Scientist: The target is a PapC-like C-terminal domain-containing protein from Betaproteobacteria.

Target sequence: MPFTLQQADRKPVPFGANVKDAQTGKQLGIADPNGNAFVLLNQEQGTLVVKWKEGQCRAPYALHAAEAGRNYQRQTLRCK

Starting nanobody sequence: QVQLVESGGGLVQPGGRLRLSCAASGFTLSSYTVQWYRQSPGTERELVAAIISSGGRTDYGDSVKGRFTISRDNAKTTVYLEMNSLKPEDTATYYCSATDPYRQYWGRGTQVTVSS

A model of the two together, with the target as the first chain:
């Protein structure tokens, strides 16, 4: 699942930020220099925890029903 | 089909040098951002370095800044990771990855071992 992860000020999350499942703590992806991460999901909604050296934030997600399942869709998430 | 292939890994002494290569088969890297990742057994995967499609921006993880250099060739068909001043902590399987807005491709990895 391709996400663009933005902080509250709309700057991308930092290079190398770890994208984790909030419930399990499992690493699901890593943010690139533009805040983009390809995240493997087995749920249609949930919360990501995005962690880097000096901080973290949480990004709730919900896949849209018309585009969920077998088709990827690009989404921008706000990480607070 | 579409593949990324890493090469150049091996066994090296501390303080040594290696150059890893990442080459695409079945597509070209010229429009892709390329990243190098590494992972040791029992650890989480770490983003080591990235270079955008134009080659004008590179980024590095704190643990490798000043020691590693990512680059693209003139035709942008191959991406390199030049590793200098290698440490035992750099021992890992190194993976290259290529991304566009819609897809991510992964290589199978190449082993780098820095023996003390």
């Amino acid at each position: 699942m391709p996400f663009t992860l933005q902080q509250a000020d709309r700057k991308p999350v930092p290079f190398g930020a770890n994208v984790k499942d909030a419930q399990t703590g499992k690493q699901l992806g890593i943010a690139d220099p533009n805040g983009n991460a390809f995240v493997l999901l087995n749920q249609e909604q949930g919360t990501l925890v995005v962690k880097w050296k000096e901080g973290q934030c949480r990004a709730p997600y919900a896949l849209h029903a018309a585009e969920a399942g077998r088709n990827y869709q690009r989404q921008t998430l706000r990480c607070k | 089909q579409v593949q990324l292939v890493e090469s150049g890994g091996g066994l090296v002494q501390p303080g040594g040098r290696l150059r890893l290569s990442c080459a695409a088969s079945g597509f070209t890297l010229s429009s892709y951002t390329v990243q190098w990742y590494r992972q040791s057994p029992g650890t989480e995967r770490e983003l080591v370095a990235a270079i955008i499609s134009s080659g004008g921006r590179t980024d590095y993880g704190d643990s490798v800044k000043g020691r590693f250099t990512i680059s693209r060739d003139n035709a942008k068909t191959t991406v390199y990771l030049e590793m200098n001043s290698l440490k035992p902590e750099d021992t890992a399987t190194y993976y290259c990855s290529a991304t566009d807005p819609y897809r991510q491709y992964w290589g199978r990895g190449t082993q780098v071992t820095v023996s003390s």

Colleague: All structures and binding effects here are computed rather than measured, reflecting how a structure prediction model judges the interface.

Scientist: Numbering sequentially along each chain, what does A50W+T99M do in the nanobody?

Colleague: It is predicted to boost binding greatly, and becomes the working design. The starting nanobody has no reliable placement on the target. Now W50 in CDR2 rests against target P33, and M99 in CDR3 against target D32 and F38. The larger side chains plausibly supply nonpolar surface that alanine and threonine cannot, though this pair doesn't separate their contributions.

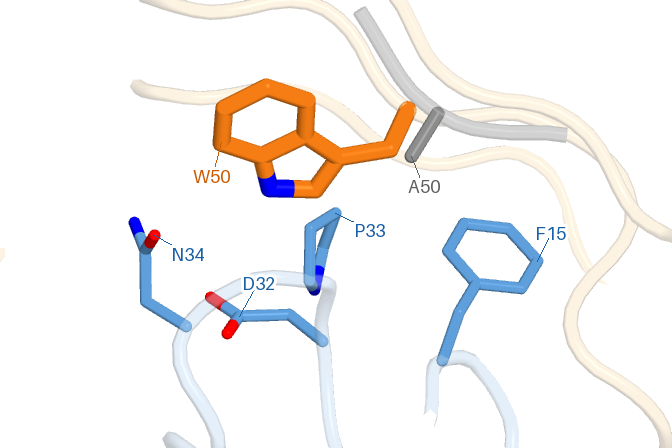
A50W is shown with target F15, D32, P33 and N34, with the old side chain gray, the new one orange and target residues blue. Each close-up shows one of several predicted models, with close polar atoms joined by dashes; a bond that most other predictions lack is treated as absent in the text.

Scientist: What about D59N, in CDR2?

Colleague: That is predicted to diminish binding sharply, so D59 stays. The aspartate lies against target F15 and P33, whereas with asparagine the nanobody cannot be placed reliably. The substitution removes a charge while nearly preserving shape, and those contacts don't explain so large an effect.

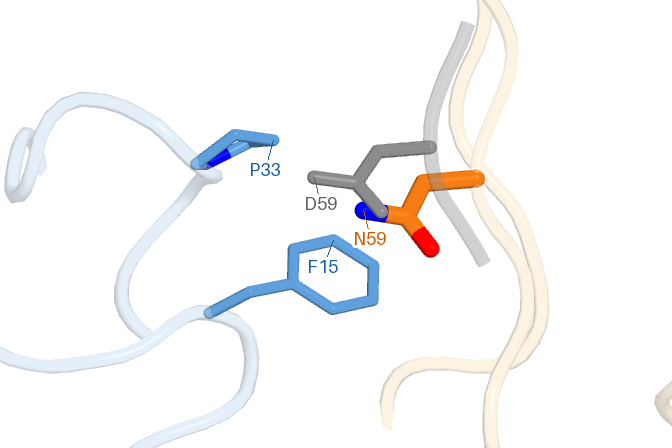
D59N is shown beside target F15 and P33.

Scientist: And D59G+Y102R?

Colleague: Predicted binding is greatly diminished, and neither substitution is kept. Glycine removes the side chain that meets target F15 and P33, while arginine puts a charge where Y102 in CDR3 grazes target F38 and Y72. No dependable arrangement emerges, and either change could be responsible.

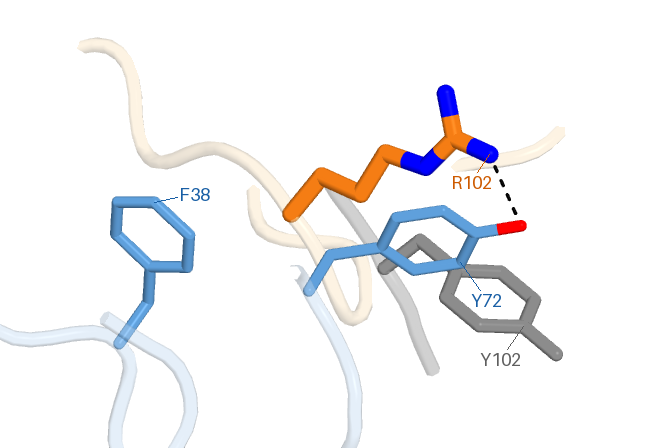
Y102R appears with target F38 and Y72.

Scientist: How does D59K+Y102M fare?

Colleague: Binding is predicted to stay about the same, so the working design stands. K59 still meets target F15 and P33, and M102 brushes target F38, Y72 and Q73. Binder W50 adds contact with target F15, and the backbone of binder P101 gains a hydrogen bond to target R74. A negative charge at 59 therefore seems dispensable, at least alongside M102.

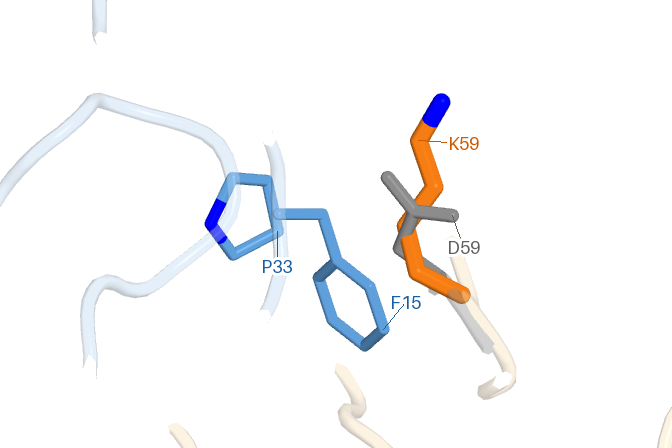
D59K is drawn next to target F15 and P33.

Scientist: What happens with P101Q+Q104I, both in CDR3?

Colleague: The pair is predicted to diminish binding severely and is dropped. Binder P101 lightly contacts target P2, F38 and R74, while glutamine retains only the touch on R74. I104 sits against target F38 as Q104 does, and binder W50 gains target F15. Losing proline's constraint on the loop may matter, but that substitution isn't isolated.

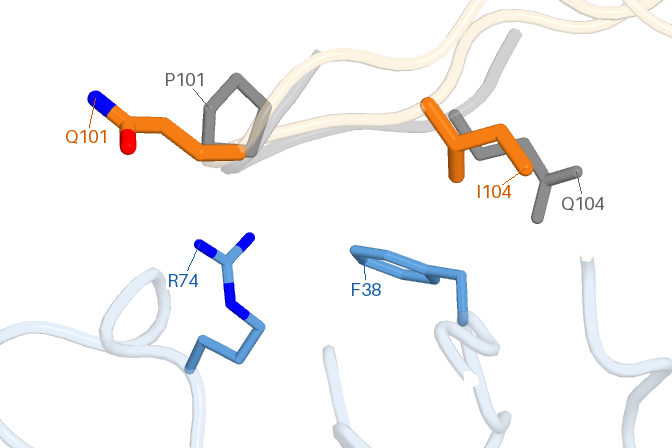
Q104I and P101Q are shown with target F38 and R74.

Scientist: And Q104Y alone?

Colleague: It is predicted to diminish binding, so Q104 remains. Tyrosine keeps the contact with target F38, but binder M99 loses its own contact with that ring. The bulkier residue may compete with methionine for the same surface.

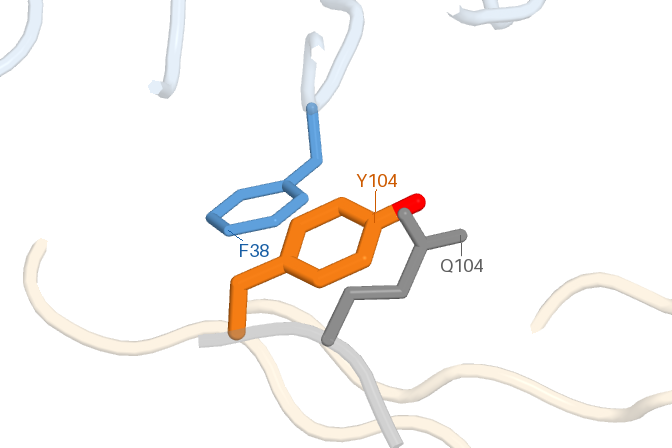
Q104Y appears beside target F38.

Scientist: What does D59Y do?

Colleague: It greatly diminishes predicted binding and is set aside. An aromatic ring might seem a natural partner for target F15 and P33, which D59 contacts, yet the nanobody no longer settles into a credible position. The chemistry of the neighbors alone is a poor guide here.

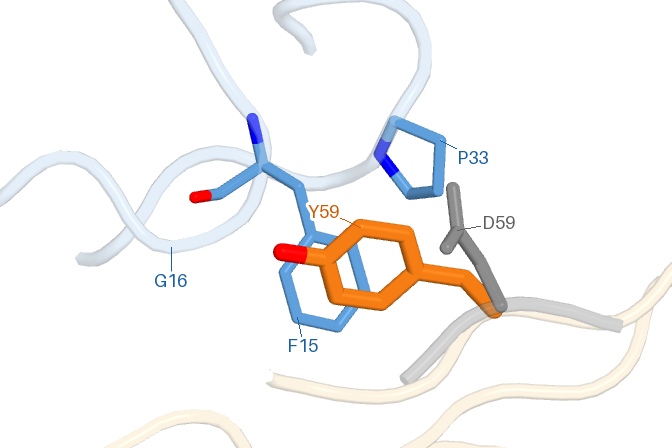
D59Y is overlaid on the working design's pose, with target F15, G16 and P33.

Scientist: How about W50V+Y102L?

Colleague: Binding is predicted to diminish steeply, and both aromatics stay. Valine offers much less surface than the tryptophan lying against target P33, and leucine replaces a ring that skims target F38 and Y72. The resulting placement is too uncertain to read new contacts from.

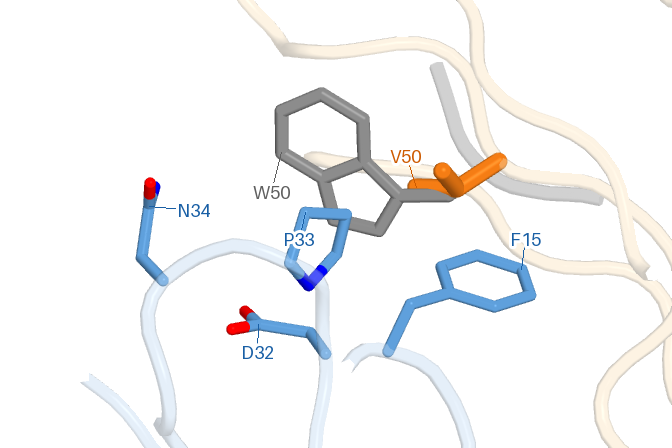
W50V is shown with target F15, D32, P33 and N34.

Scientist: What comes of I52T, in CDR2?

Colleague: This one is predicted to boost binding, and it joins W50 and M99 in the working design. Neither isoleucine nor threonine makes a consistent target contact, so the contacts don't explain the gain. A smaller, more polar residue might influence the loop indirectly.

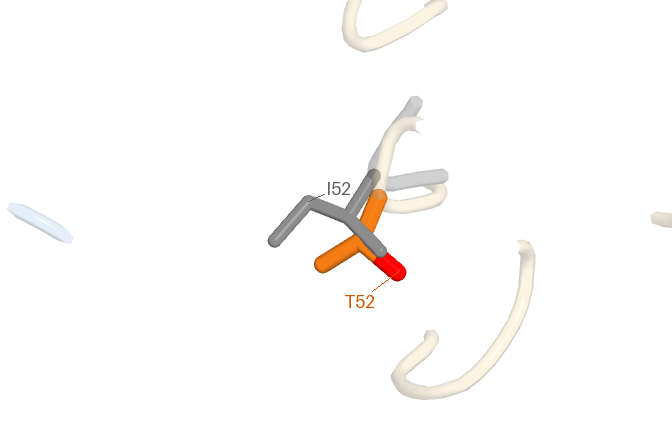
I52T is shown with no target residue close enough to be drawn.

Scientist: With T52 in place, what about D59Y+M99L?

Colleague: Together they are predicted to diminish binding greatly, and neither carries forward. Y59 keeps target F15 and P33, while L99 keeps target F38 but loses D32. Binder L47, W50 and Y102 even gain packing against target I30, F15 and Y72, respectively. Added contacts need not mean a better interface, and D59Y is already unfavorable alone in an earlier design.

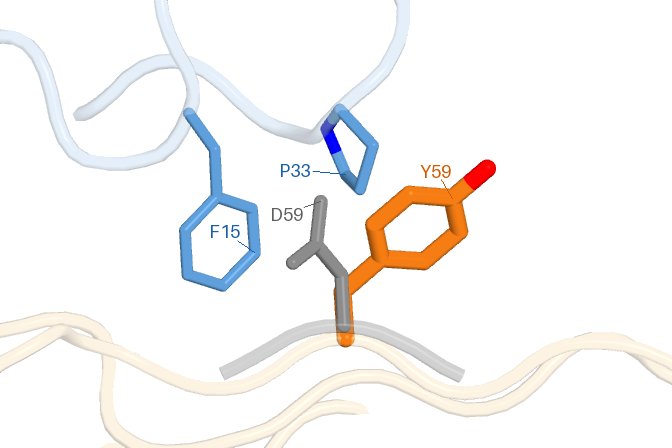
D59Y is drawn with target F15 and P33.

Scientist: And W50L+D100Y+P101V+R103N?

Colleague: Predicted binding is strongly diminished, leaving the working design as it is. The tryptophan against target P33 is replaced, along with CDR3 residues that lightly touch target F38 and, for D100 and P101, target R74. With no trustworthy arrangement afterward, the loss can't be assigned to one substitution.

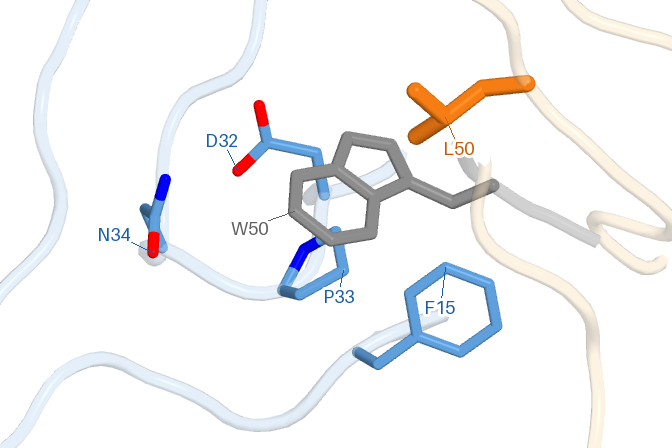
W50L appears with target F15, D32, P33 and N34.

Scientist: What does Y102F do by itself?

Colleague: It leaves predicted binding essentially unchanged, and the working design keeps Y102. Either ring makes only glancing contact with target F38, suggesting that the tyrosine hydroxyl contributes little.

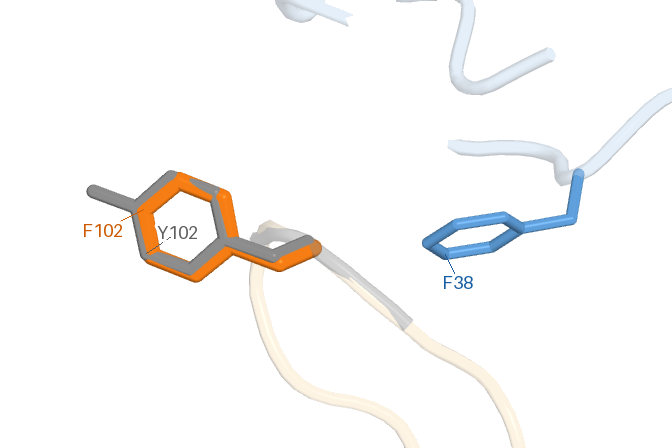
Y102F is shown next to target F38.

Scientist: How does G56D+D100G+Y102F+R103M fare?

Colleague: The combination is predicted to boost binding, and all of it enters the working design. D56 in CDR2, like the glycine before it, has no persistent target contact. G100 still grazes target F38 and R74, M103 still grazes F38, and F102 brushes target Y72 as well as F38. Binder M99 loses target D32, while the backbone of binder P101 now hydrogen-bonds to target R74. Glycine's flexibility or the removal of CDR3 charges might help the loop settle near F38, but no single substitution can take the credit.

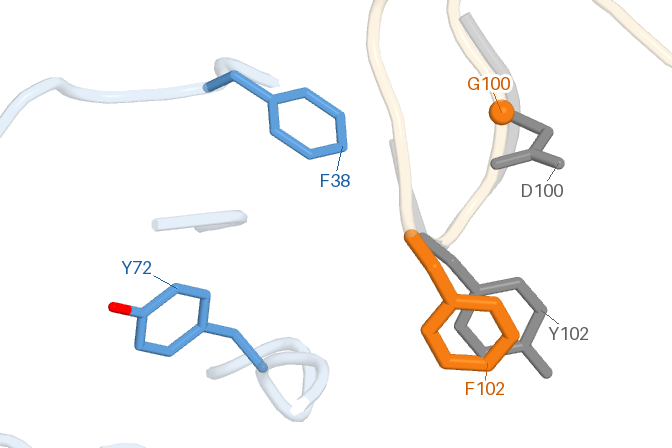
Y102F and D100G are drawn with target F38 and Y72.

Scientist: From there, what about D59Y+M99F+P101T+F102L?

Colleague: That design is predicted to diminish binding heavily and is discarded. Y59 retains target F15 and P33, F99 reaches target A37 as well as F38, and L102 spreads faint contacts over target P2, F38, N71, Y72 and Q73. T101 only skims target P2 and F38, without the backbone hydrogen bond to R74. That loss may contribute, as may Y59.

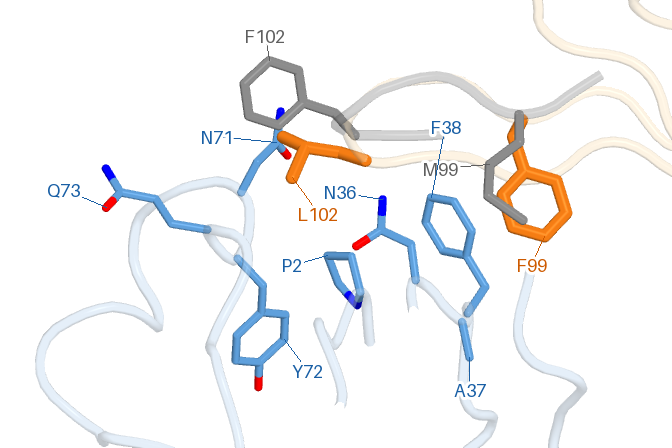
M99F and F102L appear with target P2, N36, A37, F38, N71, Y72 and Q73.

Scientist: And W50M+D59I+P101F+M103R?

Colleague: Binding is expected to diminish sharply, so none is adopted. These replace both binder residues that meet target P33, the proline whose backbone bonds to target R74, and a light contact with target F38. The nanobody's position becomes uncertain, perhaps because both CDR2 and CDR3 are disturbed.

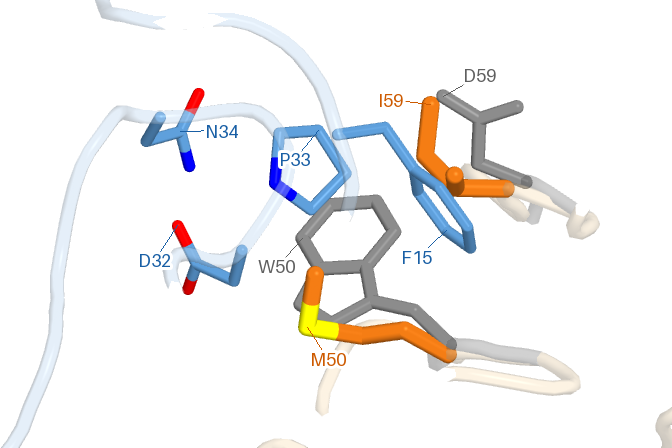
W50M and D59I are overlaid on the working design's pose, with target F15, D32, P33 and N34.

Scientist: What is the result of D59I+G100N+F102D+Q104T?

Colleague: It greatly diminishes predicted binding, and the working design holds. Branched side chains replace D59 against target F15 and P33 and Q104 against target F38. The loop also loses a flexible glycine and gains a charge near target F38 and Y72. Any of these could be costly, and there is no reliable complex to distinguish them.

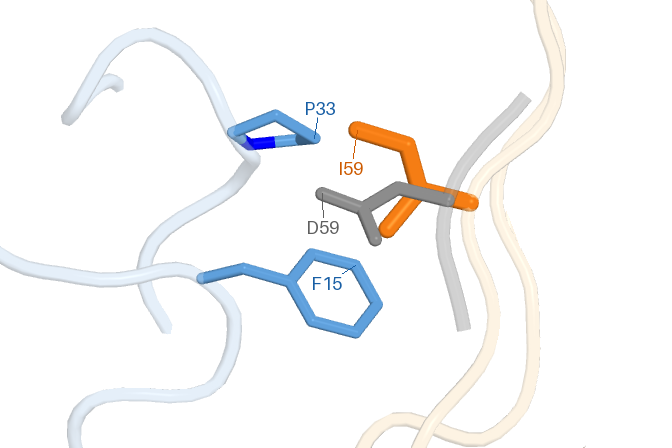
D59I is shown beside target F15 and P33.

Scientist: What about the reversion W50A?

Colleague: On its own it is predicted to diminish binding greatly, so W50 stays. Alanine still contacts target P33, which suggests that merely reaching the proline is insufficient. A broad aromatic face can cover a proline ring as a methyl group cannot, an inference consistent with the poor designs carrying valine, leucine or methionine here.

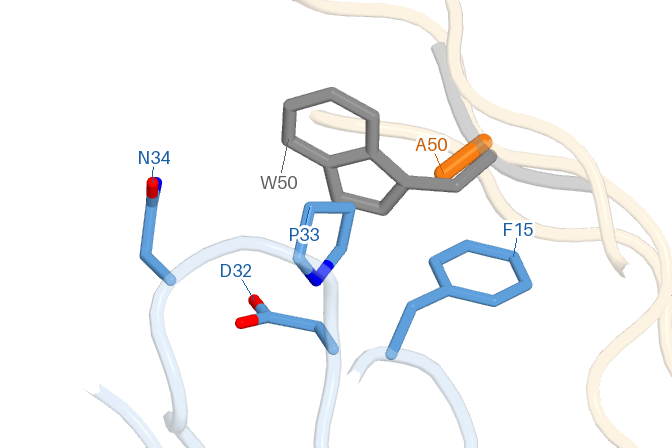
W50A is drawn with target F15, D32, P33 and N34.

Scientist: And W50I+D59R+P101T+F102W?

Colleague: These are predicted to diminish binding severely and are not kept. The residues against target F15 and P33 change, threonine replaces the proline bonded to target R74, and a larger ring replaces F102 near target F38 and Y72. No convincing placement results. Losing W50 is a likely contributor, given its reversion alone.

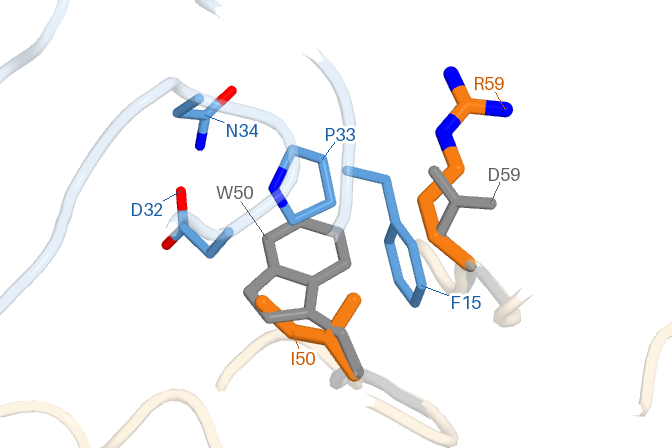
W50I and D59R are overlaid on the working design's pose, with target F15, D32, P33 and N34.

Scientist: Which design is best overall?

Colleague: The one carrying A50W+I52T+G56D+T99M+D100G+Y102F+R103M. Together these are predicted to boost binding greatly over the start, and the interface is modelled with confidence.

Final sequence: QVQLVESGGGLVQPGGRLRLSCAASGFTLSSYTVQWYRQSPGTERELVAWITSSGDRTDYGDSVKGRFTISRDNAKTTVYLEMNSLKPEDTATYYCSAMGPFMQYWGRGTQVTVSS

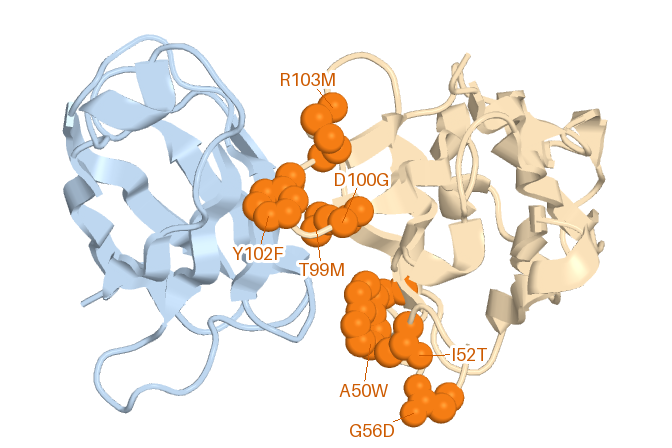
The whole final complex is shown with the target pale blue, the binder pale orange and side chains that differ from the start as orange spheres.

Scientist: So what does this target want from a binder?

Colleague: The predictions favor covering two largely nonpolar patches. At target F15 and P33, they favor a broad aromatic at binder position 50, specifically tryptophan, with aspartate at 59. Lysine at 59 is tolerated alongside M102, so no simple rule of charge or size describes that position. At target F38, they favor flexible methionine at binder 99 and glutamine at 104, with proline at 101 offering its backbone to target R74.

The binder's framework also contributes in the model. Y37 and R45 lie against target I30, and L47 against target F15 and G16. E44 forms a salt bridge with target K20 and contacts target Q27, which also hydrogen-bonds to the backbone of binder R45. These positions are never varied, so their preferences are unknown.

The room for change appears to lie at the margins, where the predictions favor binder T52 and, as a group, D56, G100, F102 and M103. They argue against shrinking W50, putting asparagine or tyrosine at 59, or putting tyrosine at 104. Designs replacing M99 or P101 also fare poorly, though always with other substitutions. Keeping this core is favored over simply adding contacts.